# Designing a minibinder against a cyclophilin-like protein from Eubacteriales

The starting design is a largely helical minibinder of 93 residues, and it has no reliably predicted resting place on its target, a cyclophilin-like domain-containing protein from Eubacteriales. All structures and outcomes here reflect a computer model's assessment of the interface, not laboratory measurements.

The target sequence, possibly one domain of the protein, is: MNSIGITKKTENSAENGETAIKITVGDVVLDGILYNTVLAEEIKTYFPLTISMVGYGGREYYGGIDFYPQHLEGGQKTFENGNITYCEAHHNMAIFYAQTDNPNLSVDVIPIGKVTSDLSVFDDLSGSVQITFALAE

The starting binder sequence is: MIDLDNLTDDDVDALLASLDSVSEEDAERVMAVVREAARNGNRRAQLAVQFRSRVMPPSADASYSEFFRLYPGGFRSSDDAALVEEVRRELGL

Each round mutates the running best, initially the starting design, and is compared with it.

## Round 1: R52V/A82D

R52V/A82D makes a far better predicted binder and becomes the running best. The binder now settles in a defined position, with Val52 in its third helix grazing target His90 and Asp82 in its fifth helix making no lasting contact. A compact valine may fit beside the histidine more easily than a long, charged arginine, but the two mutations are not tested apart, and such sparse contacts do not explain so large a gain.

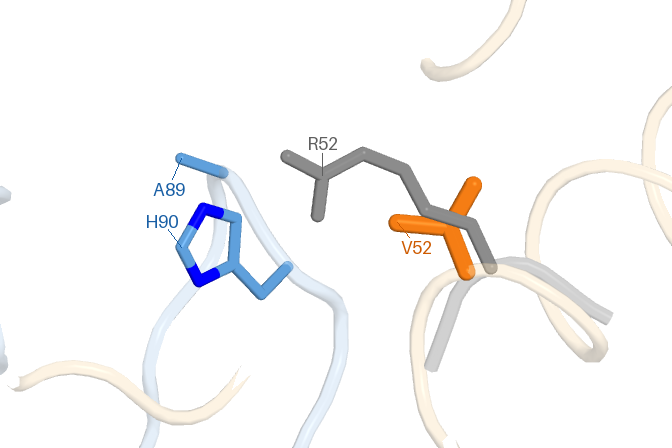
R52V beside target Ala89 and His90, with the old side chain in gray, the new one in orange and target residues in blue. Here and below, any dashes link polar atoms that lie close in one sampled model; a bond that most other predictions lack is treated as absent in the text.

## Round 2: Q46W/S53Q

Q46W/S53Q is predicted to destabilize the complex greatly. In the binder's third helix, Trp46 still rests against target Tyr68 but lacks the backbone hydrogen bond that Gln46 makes there. Gln53 keeps the serine's contacts with target His91 and Asn92 and also reaches Gly64 and Ile65. However, binder Arg39 loses its hold on target Leu72 and Glu88. The larger side chains may shift the binder, gaining local contacts at the expense of others.

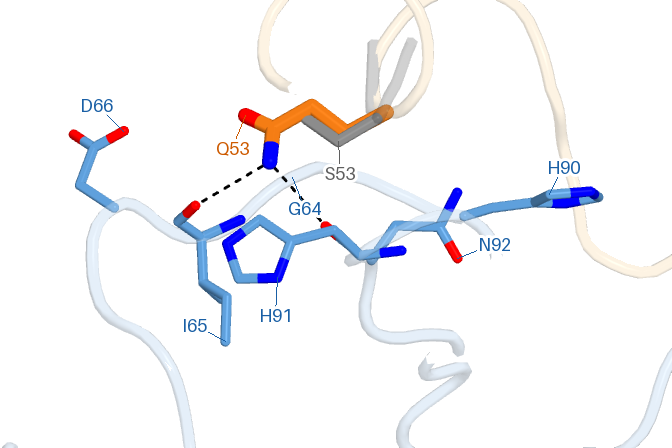
S53Q among target Gly64, Ile65, Asp66, His90, His91 and Asn92.

## Round 3: Q46L/S59T/G92S

With Q46L/S59T/G92S, predicted binding is sharply reduced. Binder Leu46, like the tryptophan before it, touches target Tyr68 without the backbone hydrogen bond. In the loop after the third helix, binder Thr59 packs more widely than serine but gives up hydrogen bonds to target Arg59 and Ser106. Position 92, near the binder's end, only brushes target Tyr56 either way. Binder Arg35 and Arg39 also lose contacts, so added packing apparently fails to repay losses across the interface.

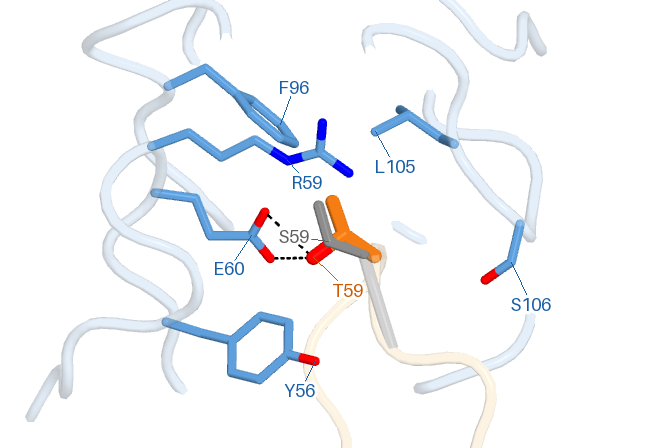
S59T with target Tyr56, Arg59, Glu60, Phe96, Leu105 and Ser106.

## Round 4: A38I/V49R

The A38I/V49R variant is far less likely to bind, by the model, which can no longer place it with confidence. In the running best, Ala38 of the second helix lies against target Tyr68, and Val49 of the third against target His91. Both replacements add bulk, and arginine adds charge, so either could disturb a close fit against these rings.

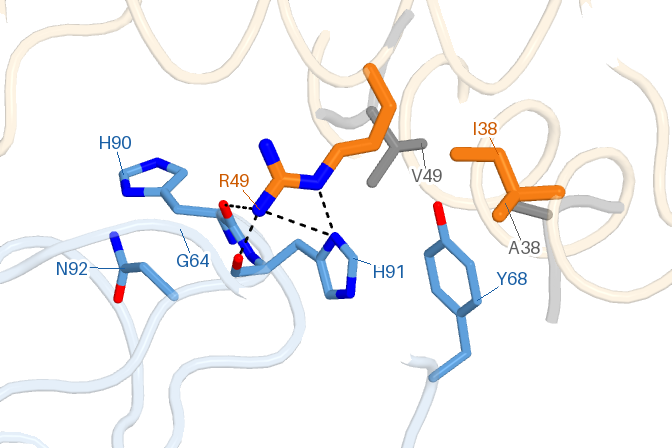
V49R and A38I near target Gly64, Tyr68, His90, His91 and Asn92.

## Round 5: V55A/S59A/D61N

V55A/S59A/D61N is predicted to diminish binding severely, leaving no dependable binding position. Binder Val55 ordinarily makes a backbone hydrogen bond to target Tyr62, while Asp61 in the following loop just reaches target Ser106. Alanine at 59 removes a hydroxyl suited to hydrogen bonding with target Arg59 and Glu60. That is a plausible cause, though the other mutations may contribute.

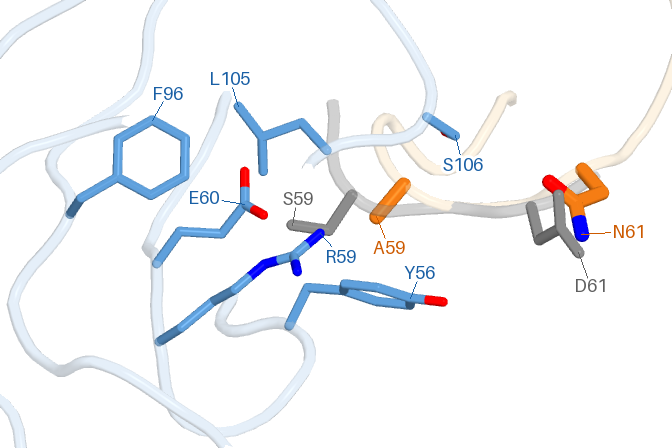
S59A and D61N near target Tyr56, Arg59, Glu60, Phe96, Leu105 and Ser106.

## Round 6: F67M

F67M is predicted to boost binding and is carried forward. Neither phenylalanine nor methionine at this site in the binder's fourth helix makes steady contact with the target. Elsewhere, binder Val52 now packs against target His90, while binder Gln50 loses a hydrogen bond to target Tyr68. The effect appears indirect, perhaps because flexible methionine lets the binder's helices settle differently.

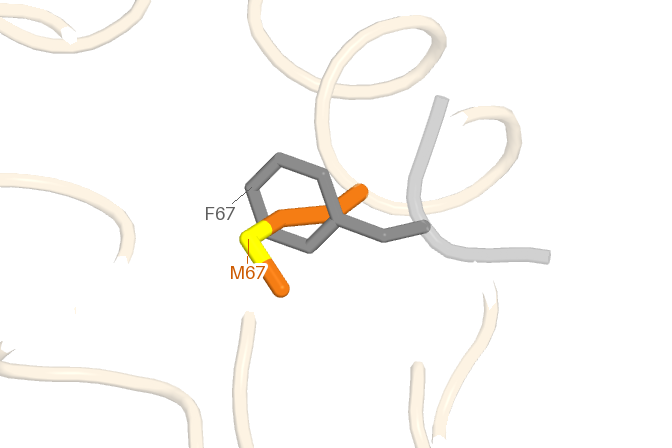
F67M, with no target residue near enough to be drawn.

## Round 7: A38N/V49T/P57A

A38N/V49T/P57A gives a much poorer predicted binder. Binder Asn38 adds a hydrogen bond to target Tyr68, and Thr49 still touches target His91. In the loop, binder Ala57 retains packing against target Tyr56 and Tyr62 but lacks the backbone hydrogen bond that Pro57 makes with His90. Binder Arg35 also loses its salt bridge to target Glu88. Removing the proline may loosen the loop, although its share of the loss cannot be separated.

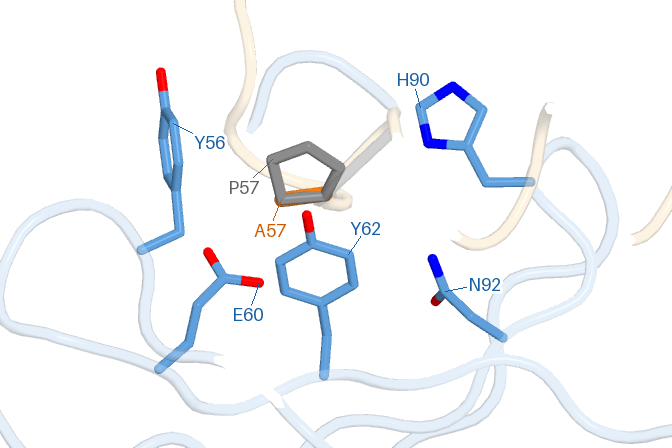
P57A with target Tyr56, Glu60, Tyr62, His90 and Asn92.

## Round 8: V52R/L70R/D82A

V52R/L70R/D82A is predicted to destabilize the complex severely, and the binder's placement again becomes uncertain. Of the binder residues replaced, only Val52 touches the target, at His90. Leu70 in the fourth helix and Asp82 make no steady contact. Undoing both mutations of round 1 supports their value as a pair, but the added L70R clouds the comparison.

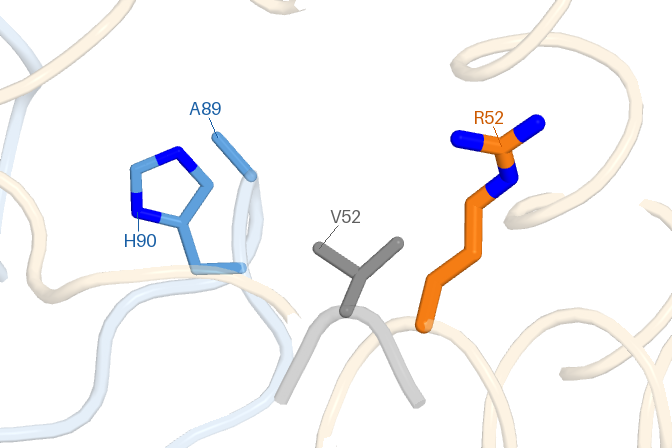
V52R beside target Ala89 and His90.

## Round 9: Y64F

Y64F leaves predicted binding essentially unchanged, and the running best keeps its tyrosine. Binder Tyr64, in the fourth helix, hydrogen bonds to the backbone of target Ala89. Phenylalanine lacks the hydroxyl and instead packs against target His90. The hydrogen bond therefore seems dispensable when the ring can contribute packing.

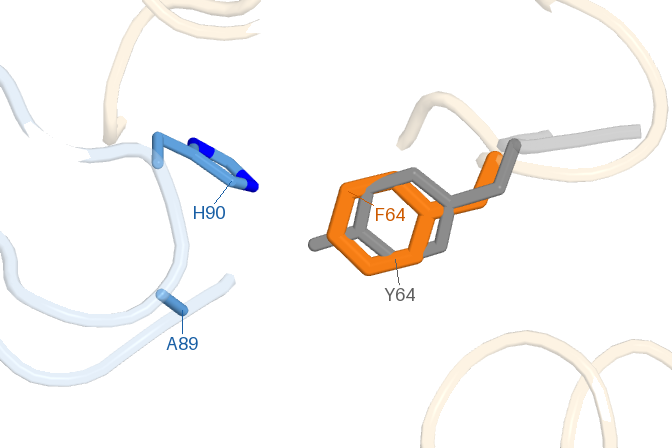
Y64F beside target Ala89 and His90.

## Round 10: Q50N/S53G/A60G

Q50N/S53G/A60G is more likely to bind, by the model, and becomes the running best. Where binder Gln50 only grazes target Asp66 and Tyr68, the shorter Asn50 hydrogen bonds to both and packs against the tyrosine. Binder Gly53 gives up the serine's packing on target His91, keeps the backbone bonds to His90 and Asn92, and adds one to the backbone of Gly64. In the loop, binder Gly60 trades packing on target Tyr56 for a backbone hydrogen bond to Ser106, which binder Ser59 relinquishes.

Each mutation shortens a side chain, which may let polar groups approach the target more closely. The gain belongs to the three together.

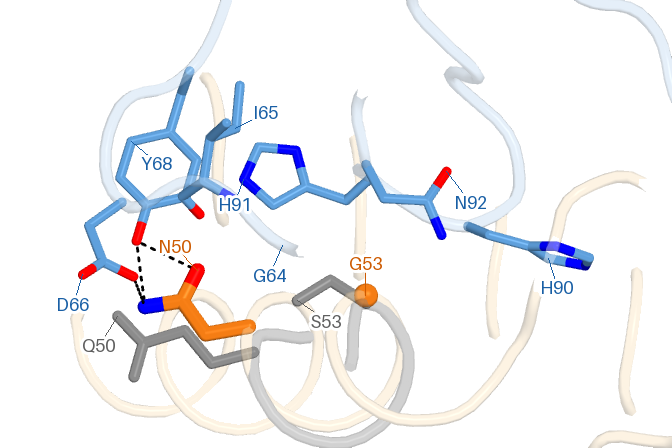
S53G and Q50N among target Gly64, Ile65, Asp66, Tyr68, His90, His91 and Asn92.

## Round 11: G53V

With G53V, predicted binding is drastically reduced, and no clear binding position remains. Binder Gly53 brings its backbone within hydrogen-bonding distance of target Gly64, His90 and Asn92. Valine branches right next to the backbone and probably obstructs that approach. As a single mutation, it shows how sensitive this position is.

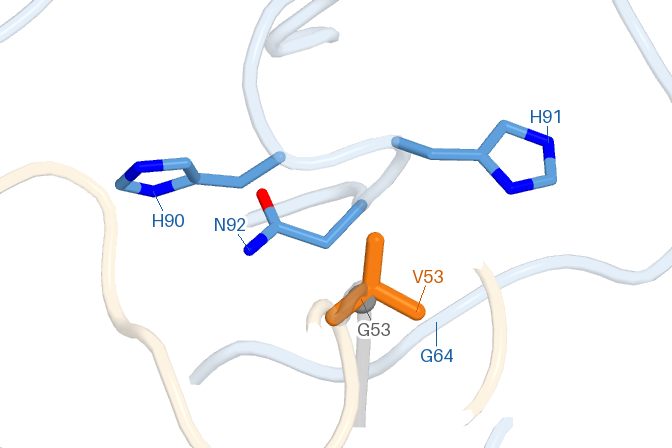
G53V among target Gly64, His90, His91 and Asn92.

## Round 12: R35Y/V49I/G53M

R35Y/V49I/G53M is a far poorer predicted binder. In the second helix, binder Tyr35 finds packing partners and a hydrogen bond to target Tyr86, but forfeits the arginine's salt bridge to Glu88 and its bonds to the backbone of Glu88 and Ala89. Binder Arg39 loses its salt bridge to that glutamate too. Binder Ile49 extends its packing to target Tyr68, while Met53 packs against target Gly64, Ile65 and His91 but lacks the backbone pairing with Gly64 and His90. Extra packing seems a poor exchange for these polar interactions.

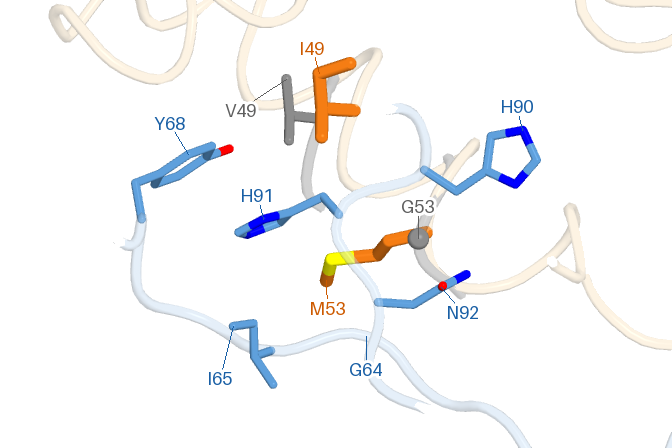
G53M and V49I among target Gly64, Ile65, Tyr68, His90, His91 and Asn92.

## Round 13: P57F

P57F is predicted to diminish binding greatly. Binder Phe57 keeps the proline's contacts with target Tyr56, Tyr62 and His90, but its neighbors lose ground. Binder Met56 loses a backbone hydrogen bond to target His90, and Ser59 no longer packs on target Tyr56. Together with round 7, this suggests that proline's rigid ring holds the loop in a shape that neither alanine nor phenylalanine maintains.

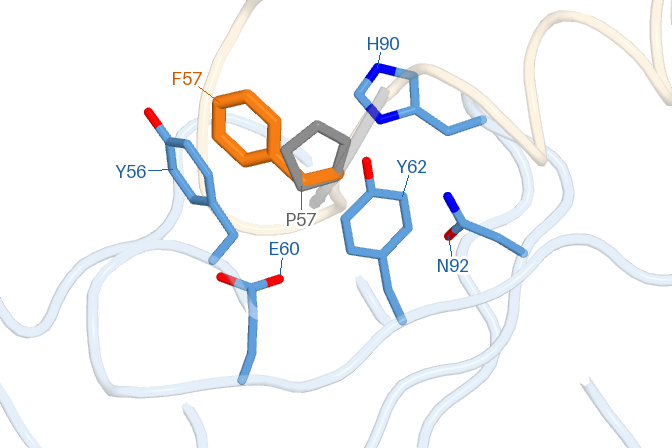
P57F with target Tyr56, Glu60, Tyr62, His90 and Asn92.

## Round 14: N50Y

N50Y is less likely to bind, by the model. Binder Tyr50 lies against target Ile65 and Asp66 but loses the asparagine's hydrogen bonds to Asp66 and Tyr68. Binder Gln46 gains a backbone hydrogen bond to target Tyr68, which apparently does not make up the difference. A short amide seems to match these polar partners better than a large ring.

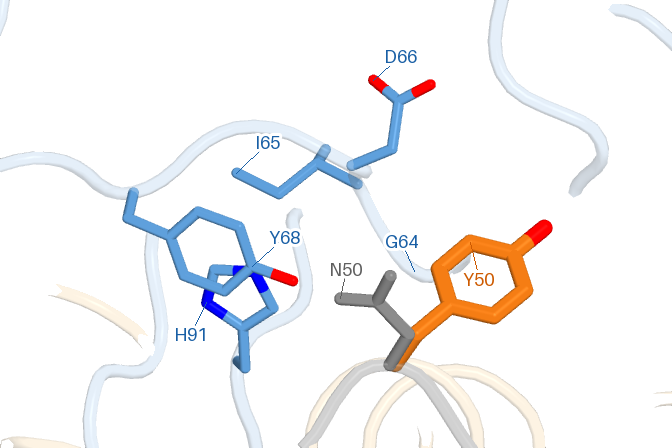
N50Y among target Gly64, Ile65, Asp66, Tyr68 and His91.

## Round 15: R54N

After R54N, predicted binding is about the same, and the mutation is not kept. Binder Arg54, in the third helix, forms a salt bridge with target Asp66, whereas Asn54 hydrogen bonds to the backbone of target Gly64. Binder Arg43 takes up a salt bridge with the aspartate, which may offset the loss.

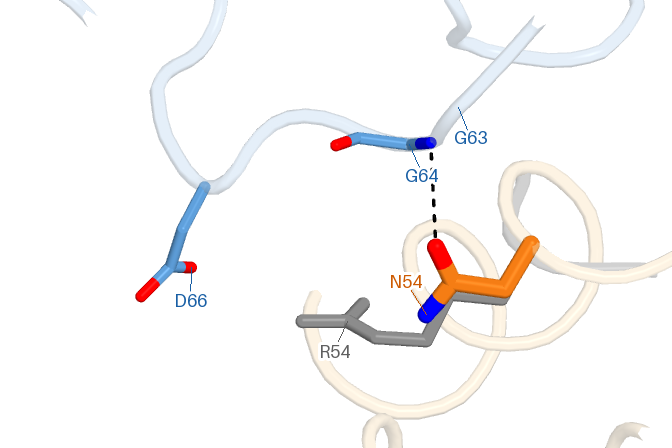
R54N near target Gly63, Gly64 and Asp66.

## Round 16: A38V/G53L/P58A

The A38V/G53L/P58A variant is a much poorer predicted binder, with no trustworthy placement on the target. It enlarges binder Ala38 beside target Tyr68 and puts leucine where binder Gly53 meets the target backbone. It also removes the ring of binder Pro58, which nestles against target Tyr62, Phe96 and Val109. Crowding at 53 could be enough, given round 11, so the cost of the other mutations remains unknown.

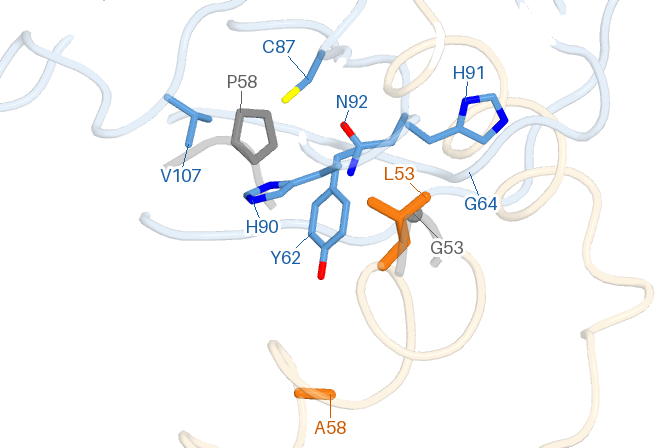
P58A and G53L, overlaid on the earlier design's pose, with target Tyr62, Gly64, Cys87, His90, His91, Asn92 and Val107.

## Round 17: R54H

R54H makes no appreciable difference to predicted binding, so Arg54 stays. Binder His54 rests against target Gly64 in place of the salt bridge to Asp66, and binder Ser59 regains its backbone hydrogen bond to target Ser106. As with asparagine, the result suggests that the salt bridge from position 54 is replaceable.

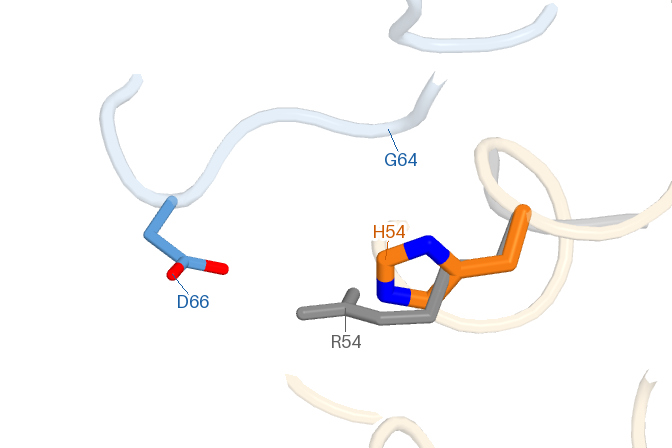
R54H beside target Gly64 and Asp66.

## Round 18: G53P

G53P is predicted to destabilize the complex profoundly, and the model finds no convincing position for the binder. Proline adds a ring where binder Gly53 closely approaches target Gly64, His90 and Asn92. It also lacks a backbone amide hydrogen and tends to distort helices, so it may upset both the fit and the hydrogen bonding.

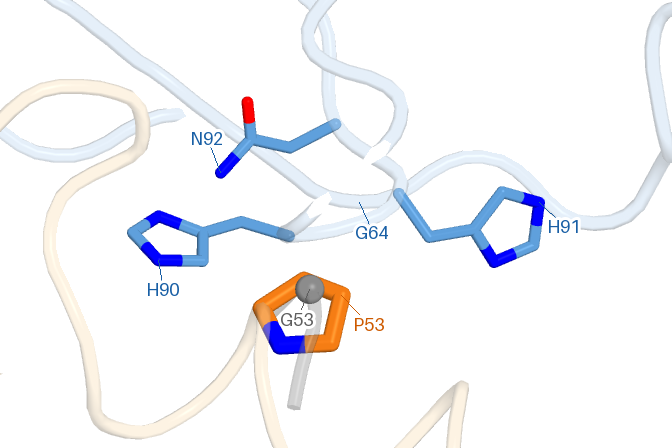
G53P among target Gly64, His90, His91 and Asn92.

## The final design

The best design overall is the one from round 10, carrying Q50N/R52V/S53G/A60G/F67M/A82D. It is a far better predicted binder than the start, and its interface is modelled with confidence.

Its sequence is: MIDLDNLTDDDVDALLASLDSVSEEDAERVMAVVREAARNGNRRAQLAVNFVGRVMPPSGDASYSEMFRLYPGGFRSSDDADLVEEVRRELGL

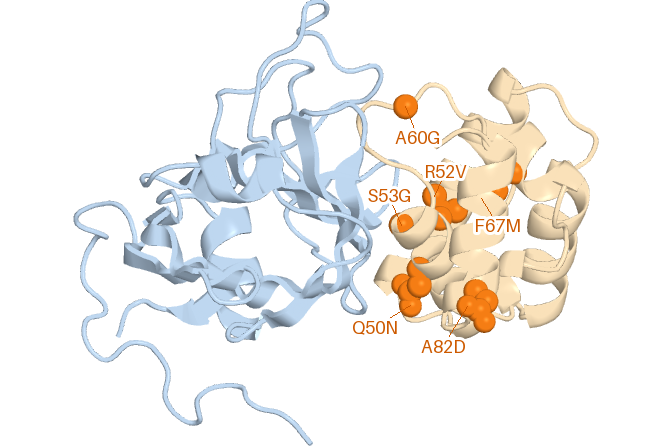
The whole final complex, with the target in pale blue, the binder in pale orange and side chains that differ from the start as orange spheres.

## What this target wants from a binder

The predictions favor a binder whose third helix and following loop lie close against target Gly64, Tyr62 and His90 through Asn92, held largely by backbone hydrogen bonds. Binder position 53 needs to be very small. Glycine is present in the best design and serine is tolerated, while every variant with anything larger fares much worse. Binder position 50 favors asparagine, a short amide that bonds to target Asp66 and Tyr68.

In the binder's loop, the predictions favor Pro57 against target Tyr56 and Tyr62. With less direct evidence, they support Pro58 in the hydrophobic patch at target Phe96 and Val109, and Ser59 beside target Arg59 and Glu60. Combined mutations likewise point to compact Ala38, Val49 and Val52 against the rings of target Tyr68, His91 and His90, to Gln46 beside Tyr68, and to positively charged Arg35 and Arg39 facing target Glu88.

Binder position 54 accepts arginine, asparagine or histidine, and position 64 accepts tyrosine or phenylalanine. Sites away from the interface can also matter, as Met67 shows. Above all, the predictions weigh against adding bulk where the backbones meet, replacing Pro57, and trading well-placed hydrogen bonds for extra packing.